How does a nanobody hold on to a surface where greasy side chains lie among charged and polar ones? This site on a putative 8-oxo-dGTP diphosphatase from Actinomycetes spans strands, loops and the end of a helix, mixing leucines with glutamates, glutamines and an arginine. Covering hydrocarbon releases water, but burying a polar group without a partner is costly.

Target sequence: MQTNPGCVAVILTSRQEIILQHRDDKPEICWPGYWSLPGGGAEPGETPMDTVLREIKEETGVVPDEIAEVPVTPYEPAKNPPHVFLGSWDGAEQDLVLGEGQALRLFPMSQLPQKMPPHIRHYIDQLIRGVTES

Starting nanobody: QVQLQESGGGLVQAGGSLRLSCAKSGRGLGQNTMGWFRQAPGKEREFVAAILMFVGLTNYADSVKGRFTILRDKGMNTAYLQMNSLEPEDTAVYYCAAGAYLSDDEEGWNFWGQGTQVTVSS

Predicted starting complex, target first:
Amino acid sequence: MQTNPGCVAVILTSRQEIILQHRDDKPEICWPGYWSLPGGGAEPGETPMDTVLREIKEETGVVPDEIAEVPVTPYEPAKNPPHVFLGSWDGAEQDLVLGEGQALRLFPMSQLPQKMPPHIRHYIDQLIRGVTES
Amino acid sequence: QVQLQESGGGLVQAGGSLRLSCAKSGRGLGQNTMGWFRQAPGKEREFVAAILMFVGLTNYADSVKGRFTILRDKGMNTAYLQMNSLEPEDTAVYYCAAGAYLSDDEEGWNFWGQGTQVTVSS
């Protein structure tokens, strides 16, 4: 399911956890049943920051304490990567509000799930490379 | 354009403490991590510590673990290096750096300060 570049957010807690969304098992969506980042496509008139803040709130109930866009290298050379944002939030898993998908979880960055889209794993690994080696 | 300014260096006796500060001004992509490197006379510059400014995740060189602490201002514009139990071998010019990733090599660190001297006397 190829779309124009959207926005995704890597949201981390001070406990070294990341928010991931378990995608629905519907066969008509991309990556059914996989764990992915909150995010989505722009609505008319939105900046990437507008988009990512709206999607995070809608999908997870989270308002990040801090957030900024970060550069990433493309996963596939022929495709533009999404706008990737790095943010912070220190709530607990029970404070997440599921707005889309099957589930929301905080995963320790050292124990990310195996079922992740490869491009999503690429962006996460790129941003936190030094942290994952312990 | 991002600019970094270090302060807090000086002369200290072995066993003492010192706190370095690094103030970041300006904005740009790829500056979510701040860190410290150091260069002793006759040696290559080496990694000391880094912090992911948004969440406070840290990485330390083995030689400083337990003695140095990297800290951040919640405003994401200032990083600090608290150096305790200083030893003569900690004598070096300490450079602040900013980059995109929490890396222990110089690749990925795009902005550098001018350096501040730390001298630890025996």
């Amino acid at each position: 399911m190829q779309t124009n570049p959207g926005c995704v957010a890597v949201i981390l807690t001070s406990r070294q956890e990341i928010i991931l969304q378990h995608r629905d098992d519907k066969p008509e969506i991309c990556w059914p049943g996989y764990w992915s980042l909150p995010g989505g496509g722009a609505e008319p008139g939105e900046t990437p920051m507008d988009t990512v803040l709206r999607e995070i709130k809608e999908e997870t109930g989270v308002v990040p304490d801090e957030i900024a866009e970060v550069p990433v290298t493309p996963y596939e050379p022929a495709k533009n990567p999404p706008h990737v944002f790095l943010g912070s939030w220190d709530g607990a898993e029970q404070d997440l509000v599921l707005g889309e998908g099957q589930a929301l979880r905080l995963f320790p960055m050292s124990q990310l799930p195996q079922k992740m889209p490869p491009h999503i794993r690429h962006y996460i690994d790129q941003l936190i490379r030094g942290v994952t080696e312990s | 354009q991002v600019q970094l300014q270090e302060s807090g260096g000086g002369l200290v006796q072995a066993g003492g403490s010192l706190r370095l500060s690094c103030a970041k001004s300006g904005r740009g992509l790829g500056q979510n991590t701040m860190g410290w490197f150091r260069q002793a006379p006759g040696k290559e510059r080496e990694f000391v510590a880094a912090i992911l400014m948004f969440v406070g995740l840290t990485n330390y060189a083995d030689s400083v673990k337990g003695r140095f602490t990297i800290l951040r201002d919640k405003g994401m514009n200032t990083a600090y290096l608290q150096m305790n139990s200083l030893e003569p071998e900690d004598t070096a010019v300490y450079y602040c750096a900013a980059g995109a990733y929490l890396s222990d090599d110089e690749e990925g660190w795009n902005f550098w300060g001018q350096g501040t001297q730390v001298t630890v006397s025996s």

All structures and effects on binding here are computed, not measured. Numbering is sequential along each chain, with no antibody scheme applied. Each variant makes replacements in the incumbent, the best binder so far.

How does N32A with L57A and A100R look for binding?

Prediction: Poor; binding deteriorates. In the starting binder, Leu57 in CDR2 rests against target Gln16, Met109 and Val131, Ala100 in CDR3 meets target Pro71, and Asn32 in CDR1 grazes target Val70 and Leu86. The variant cannot be placed reliably. Lost packing at 57 or crowding at 100 could be responsible.

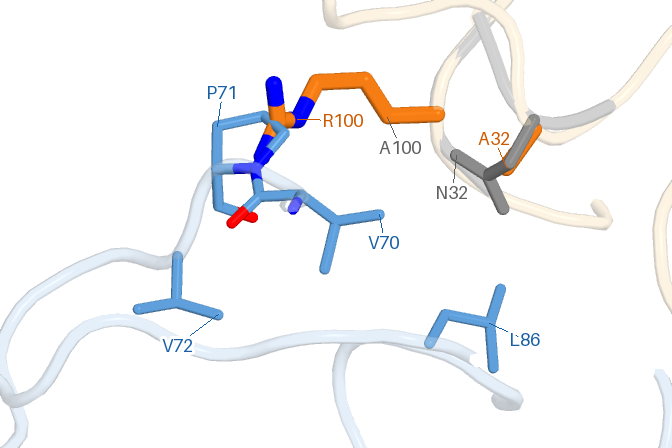
A100R and N32A, overlaid on the incumbent's pose near target Val70, Pro71, Val72 and Leu86, with old side chains gray, new ones orange and target residues blue. Throughout, dashed lines are the polar contacts of just the one model drawn; the text goes by what most predictions agree on, which may be fewer bonds.

Give me a call on V55N with L57N: keep, cut, or indifferent?

Prediction: Cut; binding is expected to worsen. These CDR2 residues cover a partly greasy patch, Val55 against target Leu12 and Ser88, and Leu57 against target Gln16, Met109 and Val131. No dependable pose emerges with two asparagines, whose amides may give up water without finding new partners.

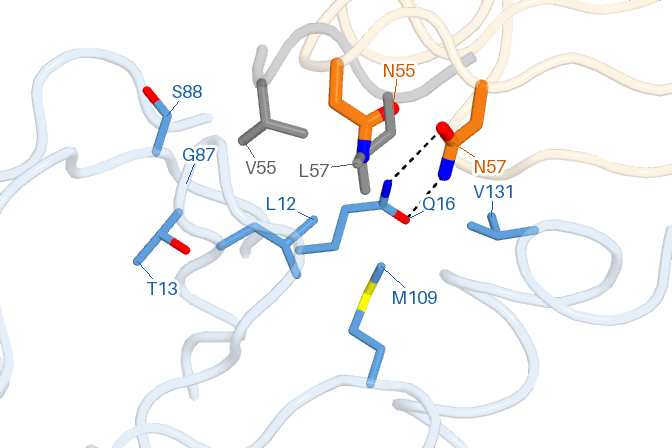
L57N and V55N near target Leu12, Gln16, Ser88, Met109 and Val131.

Does the F54M, L57I variant represent an improvement in binding to the target?

Prediction: Yes, a large improvement in the model. In CDR2, Met54 retains the phenylalanine's contacts with target Glu66, Ile67 and Leu86, while trading target Ala68 for Gly87 and Ser88. Binder Ile57 keeps the leucine's partners and adds target Leu12, and framework Lys74 gains a salt bridge to target Glu66. The reshaped hydrophobic pair probably fits the strands better, though neither replacement can be credited alone. Both are carried forward.

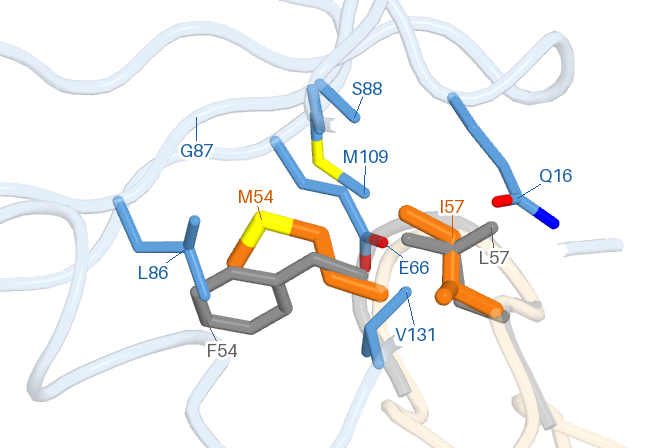
F54M and L57I with target Gln16, Glu66, Leu86, Ser88 and Met109.

How does L102F look for binding?

Prediction: Poor; computed binding weakens. Leu102 in CDR3 lies against target Val131 and shares a backbone hydrogen bond with target Leu127. Phenylalanine preserves the packing but loses the bond, suggesting that its ring shifts the main chain. A new hydrogen bond from binder Asn59 to target Ser134 does not compensate.

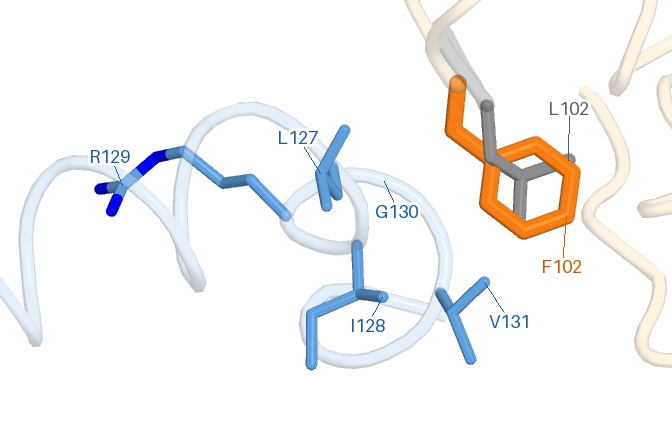
L102F beside target Leu127 through Val131.

What is the call on L52R with V55A: keep, cut, or indifferent?

Prediction: Cut; modelled binding worsens sharply. In the incumbent's CDR2, Leu52 contacts target Leu86 and Val55 contacts target Ser88. The variant's placement is uncertain, but arginine would bring charge to a hydrophobic spot while alanine would cover less surface.

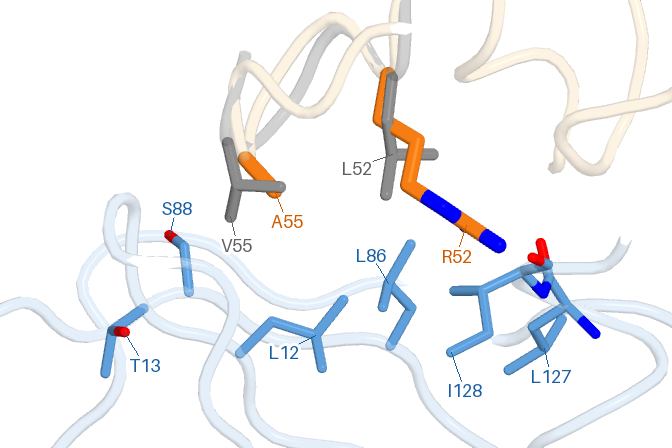
V55A and L52R, overlaid on the incumbent's pose near target Leu12, Leu86, Ser88 and Ile128.

Does G108D improve binding to the target?

Prediction: Yes, an improvement is expected. Gly108 in CDR3 has no stable contact, whereas aspartate forms a salt bridge with target Arg129. That charge pairing is the likely reason for the gain, which comes even though binder Ile57 loses touch with target Val131. Asp108 joins the incumbent.

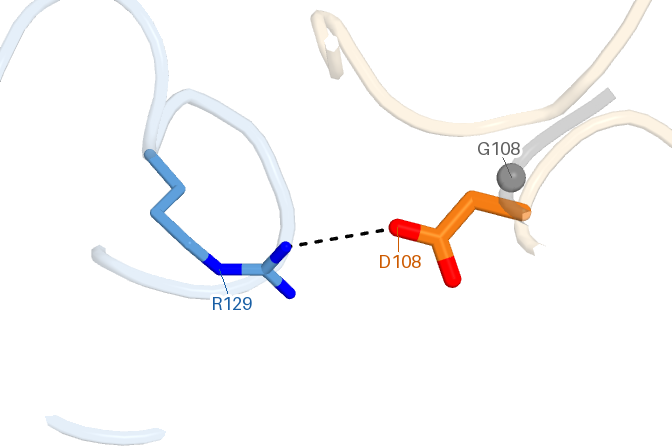
G108D with target Arg129.

How do Y101D, L102I and S103G together look for binding?

Prediction: Very poor; computed binding falls steeply. In the incumbent's CDR3, Tyr101 hydrogen-bonds to the target's Pro71 backbone and Gln126, and leans on target Gln126 and Leu127. Binder Leu102 pairs its backbone with target Leu127 and Gly130, while Ser103 brushes target Arg129. The variant has no trustworthy pose. Aspartate lacks tyrosine's ring and reach, and glycine may loosen the loop, but the effects cannot be separated.

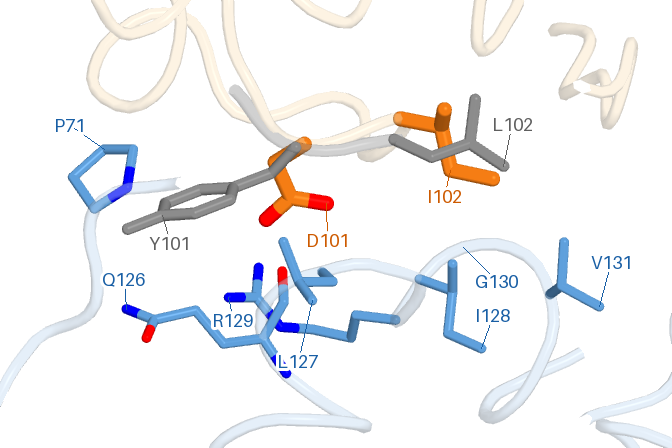
Y101D and L102I, overlaid on the incumbent's pose near target Pro71, Gln126, Leu127 and Gly130.

Give me a call on L29S, G30S and L52I: keep, cut, or indifferent?

Prediction: Keep; modelled binding improves. In CDR1, Ser29 gives up the leucine's contact with target Glu69, and Ser30 skims target Glu69 and Pro71 just as glycine does. In CDR2, Ile52 exchanges packing against target Leu86 for light touches on target Leu12, Leu86 and Ile128. Binder Val55 gains target Thr13, while binder Asn59 eases off target Gly130. These mixed shifts do not clearly explain the gain. All three replacements are carried forward.

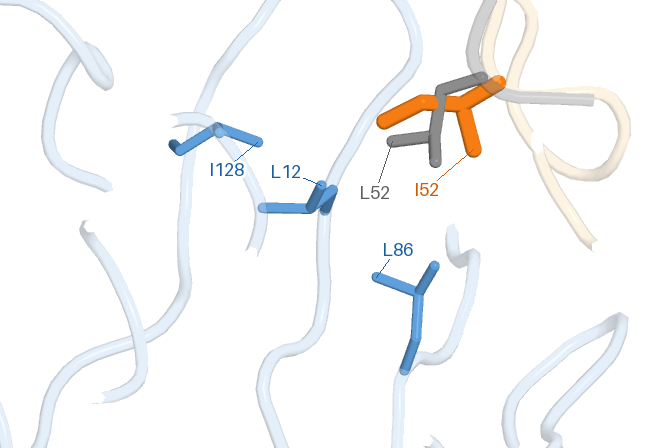
L52I with target Leu12, Leu86 and Ile128.

Does the G28S, E107S variant represent an improvement in binding?

Prediction: No; expected binding is neither better nor worse. Neither position 28 in CDR1 nor 107 in CDR3 steadily touches the target, before or after. Binder Leu102 loses its packing against target Val131 at no evident cost. The incumbent stays.

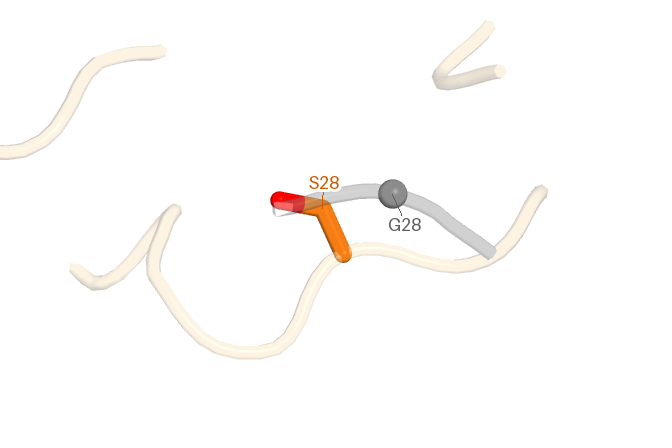
G28S, with no target residue close enough to draw.

How does N59D with S103L look for binding?

Prediction: Very poor; binding deteriorates greatly in the model. Asn59 in CDR2 only grazes target Gly130 and Val131, as Ser103 in CDR3 does target Arg129. The variant cannot be positioned with confidence, and such light contacts leave the size of the loss unexplained.

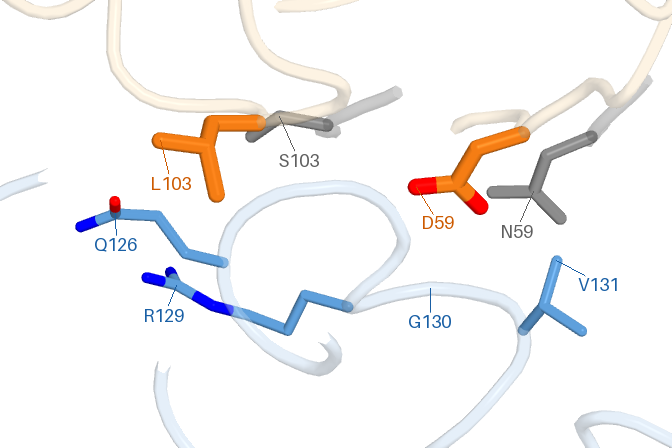
N59D and S103L near target Gln126, Arg129, Gly130 and Val131.

Keep, cut, or indifferent for Y101T with D104Q?

Prediction: Cut; computed binding is far worse. Binder Tyr101 hydrogen-bonds to the target's Pro71 backbone and Gln126, and packs against both residues and target Leu127. Threonine manages only a faint touch on that glutamine. Binder Met54, Val55 and Ala100 also lose target Ser88, Thr13 and Pro71, respectively. Since CDR3 position 104 has no steady contact in either form, the missing tyrosine is the likelier cause.

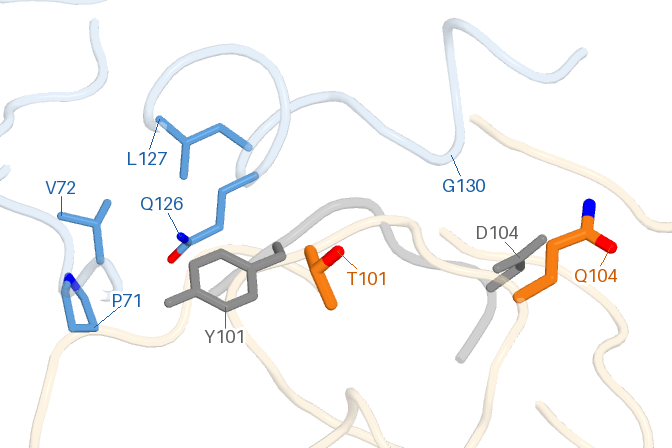
Y101T and D104Q near target Pro71, Gln126 and Leu127.

Does the Q31D, D105E, W109F variant improve binding to the target?

Prediction: No; modelled binding is about level. Position 31 in CDR1 and positions 105 and 109 in CDR3 make no lasting contact with either set of side chains, which probably explains their tolerance. Binder Asn59 regains packing against target Gly130, but the incumbent stands.

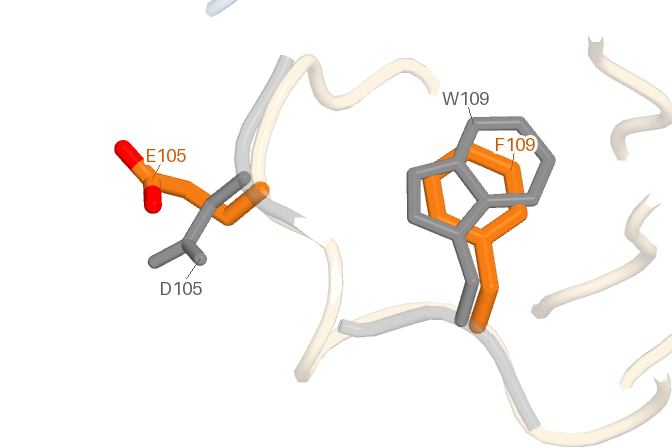
D105E and W109F, with no target residue within drawing range.

How does N32D with Y101P look for binding?

Prediction: Very poor; much weaker binding is expected. Asn32 in CDR1 sits against target Leu86, an awkward neighbor for a charge. In CDR3, proline cannot reproduce the tyrosine's hydrogen bonds to target Pro71 and Gln126, and it constrains the backbone. With no reliable pose, either replacement could be at fault.

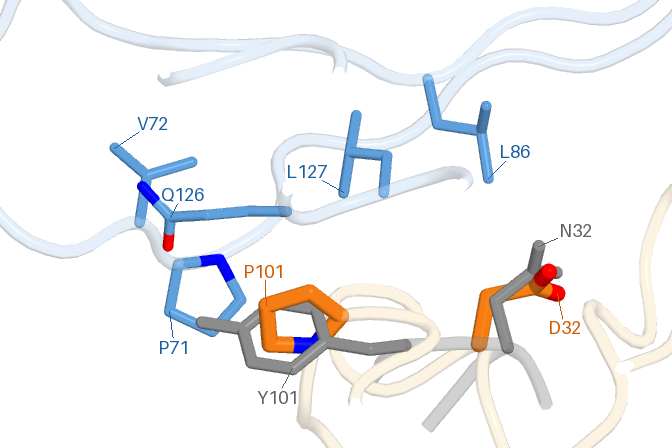
Y101P and N32D near target Pro71, Leu86, Gln126 and Leu127.

Give me a call on V55R with D104P: keep, cut, or indifferent?

Prediction: Cut; computed binding drops heavily. Binder Val55 nestles against target Leu12, Thr13 and Ser88, whereas binder Asp104 has no steady partner. The variant finds no convincing pose. Arginine may be too long and charged for the valine's place, and proline could distort CDR3 without touching the target.

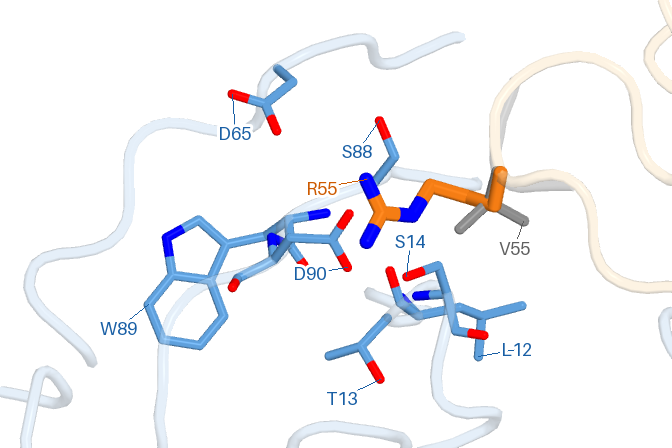
V55R, overlaid on the incumbent's pose near target Leu12, Thr13, Asp65, Ser88 and Asp90.

Does the N59T, L102I variant represent an improvement in binding?

Prediction: No, a regression in the model. Binder Thr59 replaces light contacts with a hydrogen bond to target Ser134. Binder Ile102 lies against target Gly130 and Val131 but lacks the backbone bond to target Leu127. Binder Tyr101 also loses its hydrogen bond to target Gln126, and Val55 its contact with target Thr13. The parallel with L102F suggests that the backbone bond matters more than the new contacts.

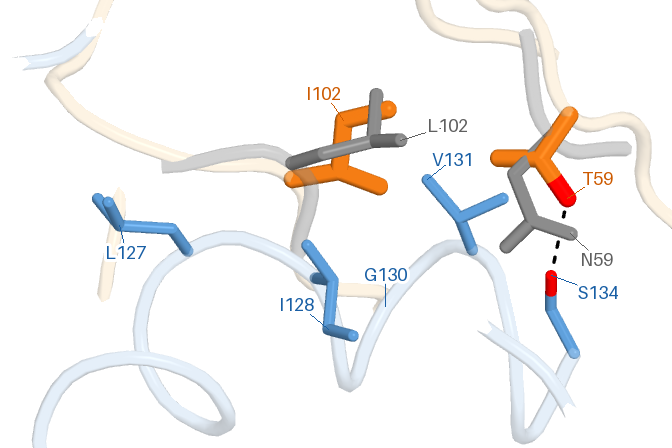
L102I and N59T near target Leu127, Gly130, Val131 and Ser134.

How does I52K with L102R look for binding?

Prediction: Very poor; modelled binding deteriorates severely. Binder Ile52 borders target Leu12, Leu86 and Ile128, and binder Leu102 engages target Leu127 and Val131. Long, positive side chains plausibly suit neither greasy setting, although the variant's pose is too uncertain to show this.

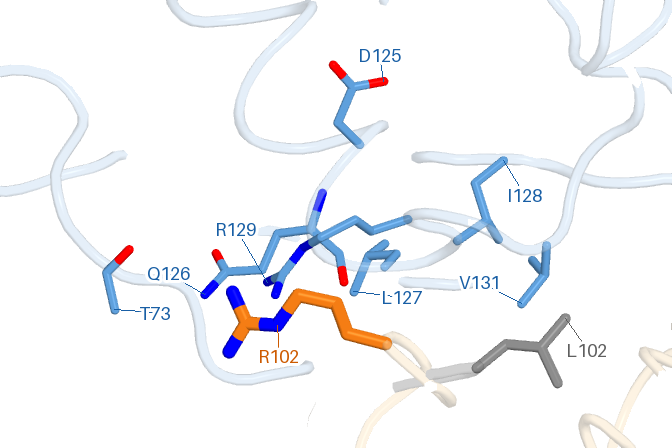
L102R, overlaid on the incumbent's pose near target Asp125, Leu127, Arg129 and Val131.

The best design overall carries L29S, G30S, L52I, F54M, L57I and G108D. It is predicted to bind far better than the start, with a confidently modelled interface.

Final sequence: QVQLQESGGGLVQAGGSLRLSCAKSGRGSSQNTMGWFRQAPGKEREFVAAIIMMVGITNYADSVKGRFTILRDKGMNTAYLQMNSLEPEDTAVYYCAAGAYLSDDEEDWNFWGQGTQVTVSS

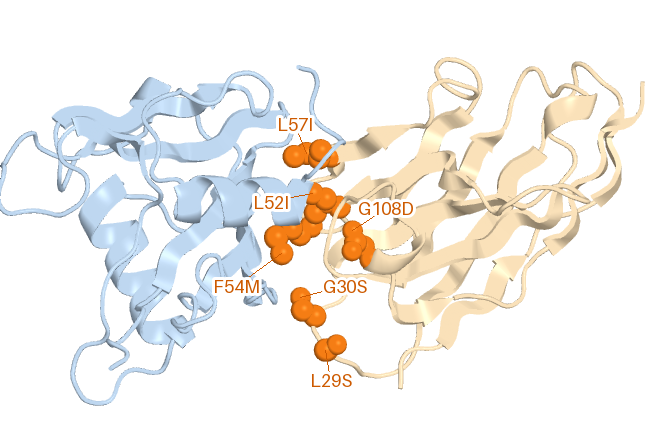
The final complex, with the target pale blue, the binder pale orange and side chains that differ from the start as orange spheres.

The predictions favor a binder with a hydrophobic CDR2 over the target's strands. That means flexible Met54 against target Glu66, Ile67 and Leu86 through Ser88, branched Val55 and Ile57 around target Leu12, and an aliphatic residue at 52. In CDR3 they favor Tyr101, which offers both a ring and hydrogen bonds, and Leu102, which permits backbone pairing with target Leu127. Binder Asn32 and Ala100 add packing against target Leu86 and Pro71.

Charge appears useful where it finds a partner. Binder Lys74 pairs with target Glu66, and binder Asp108 pairs with target Arg129 when introduced, although that bridge is not among the final design's main contacts.

The predictions disfavor phenylalanine at 102. They also disfavor variants that remove Tyr101, put positive charge at 52, 55 or 102, make 55 and 57 small or polar, or combine N59D with S103L, though these warnings rest on replacements made together. The changes tried at binder positions 28, 31, 105, 107 and 109, which lack steady target contacts, leave predicted binding about the same.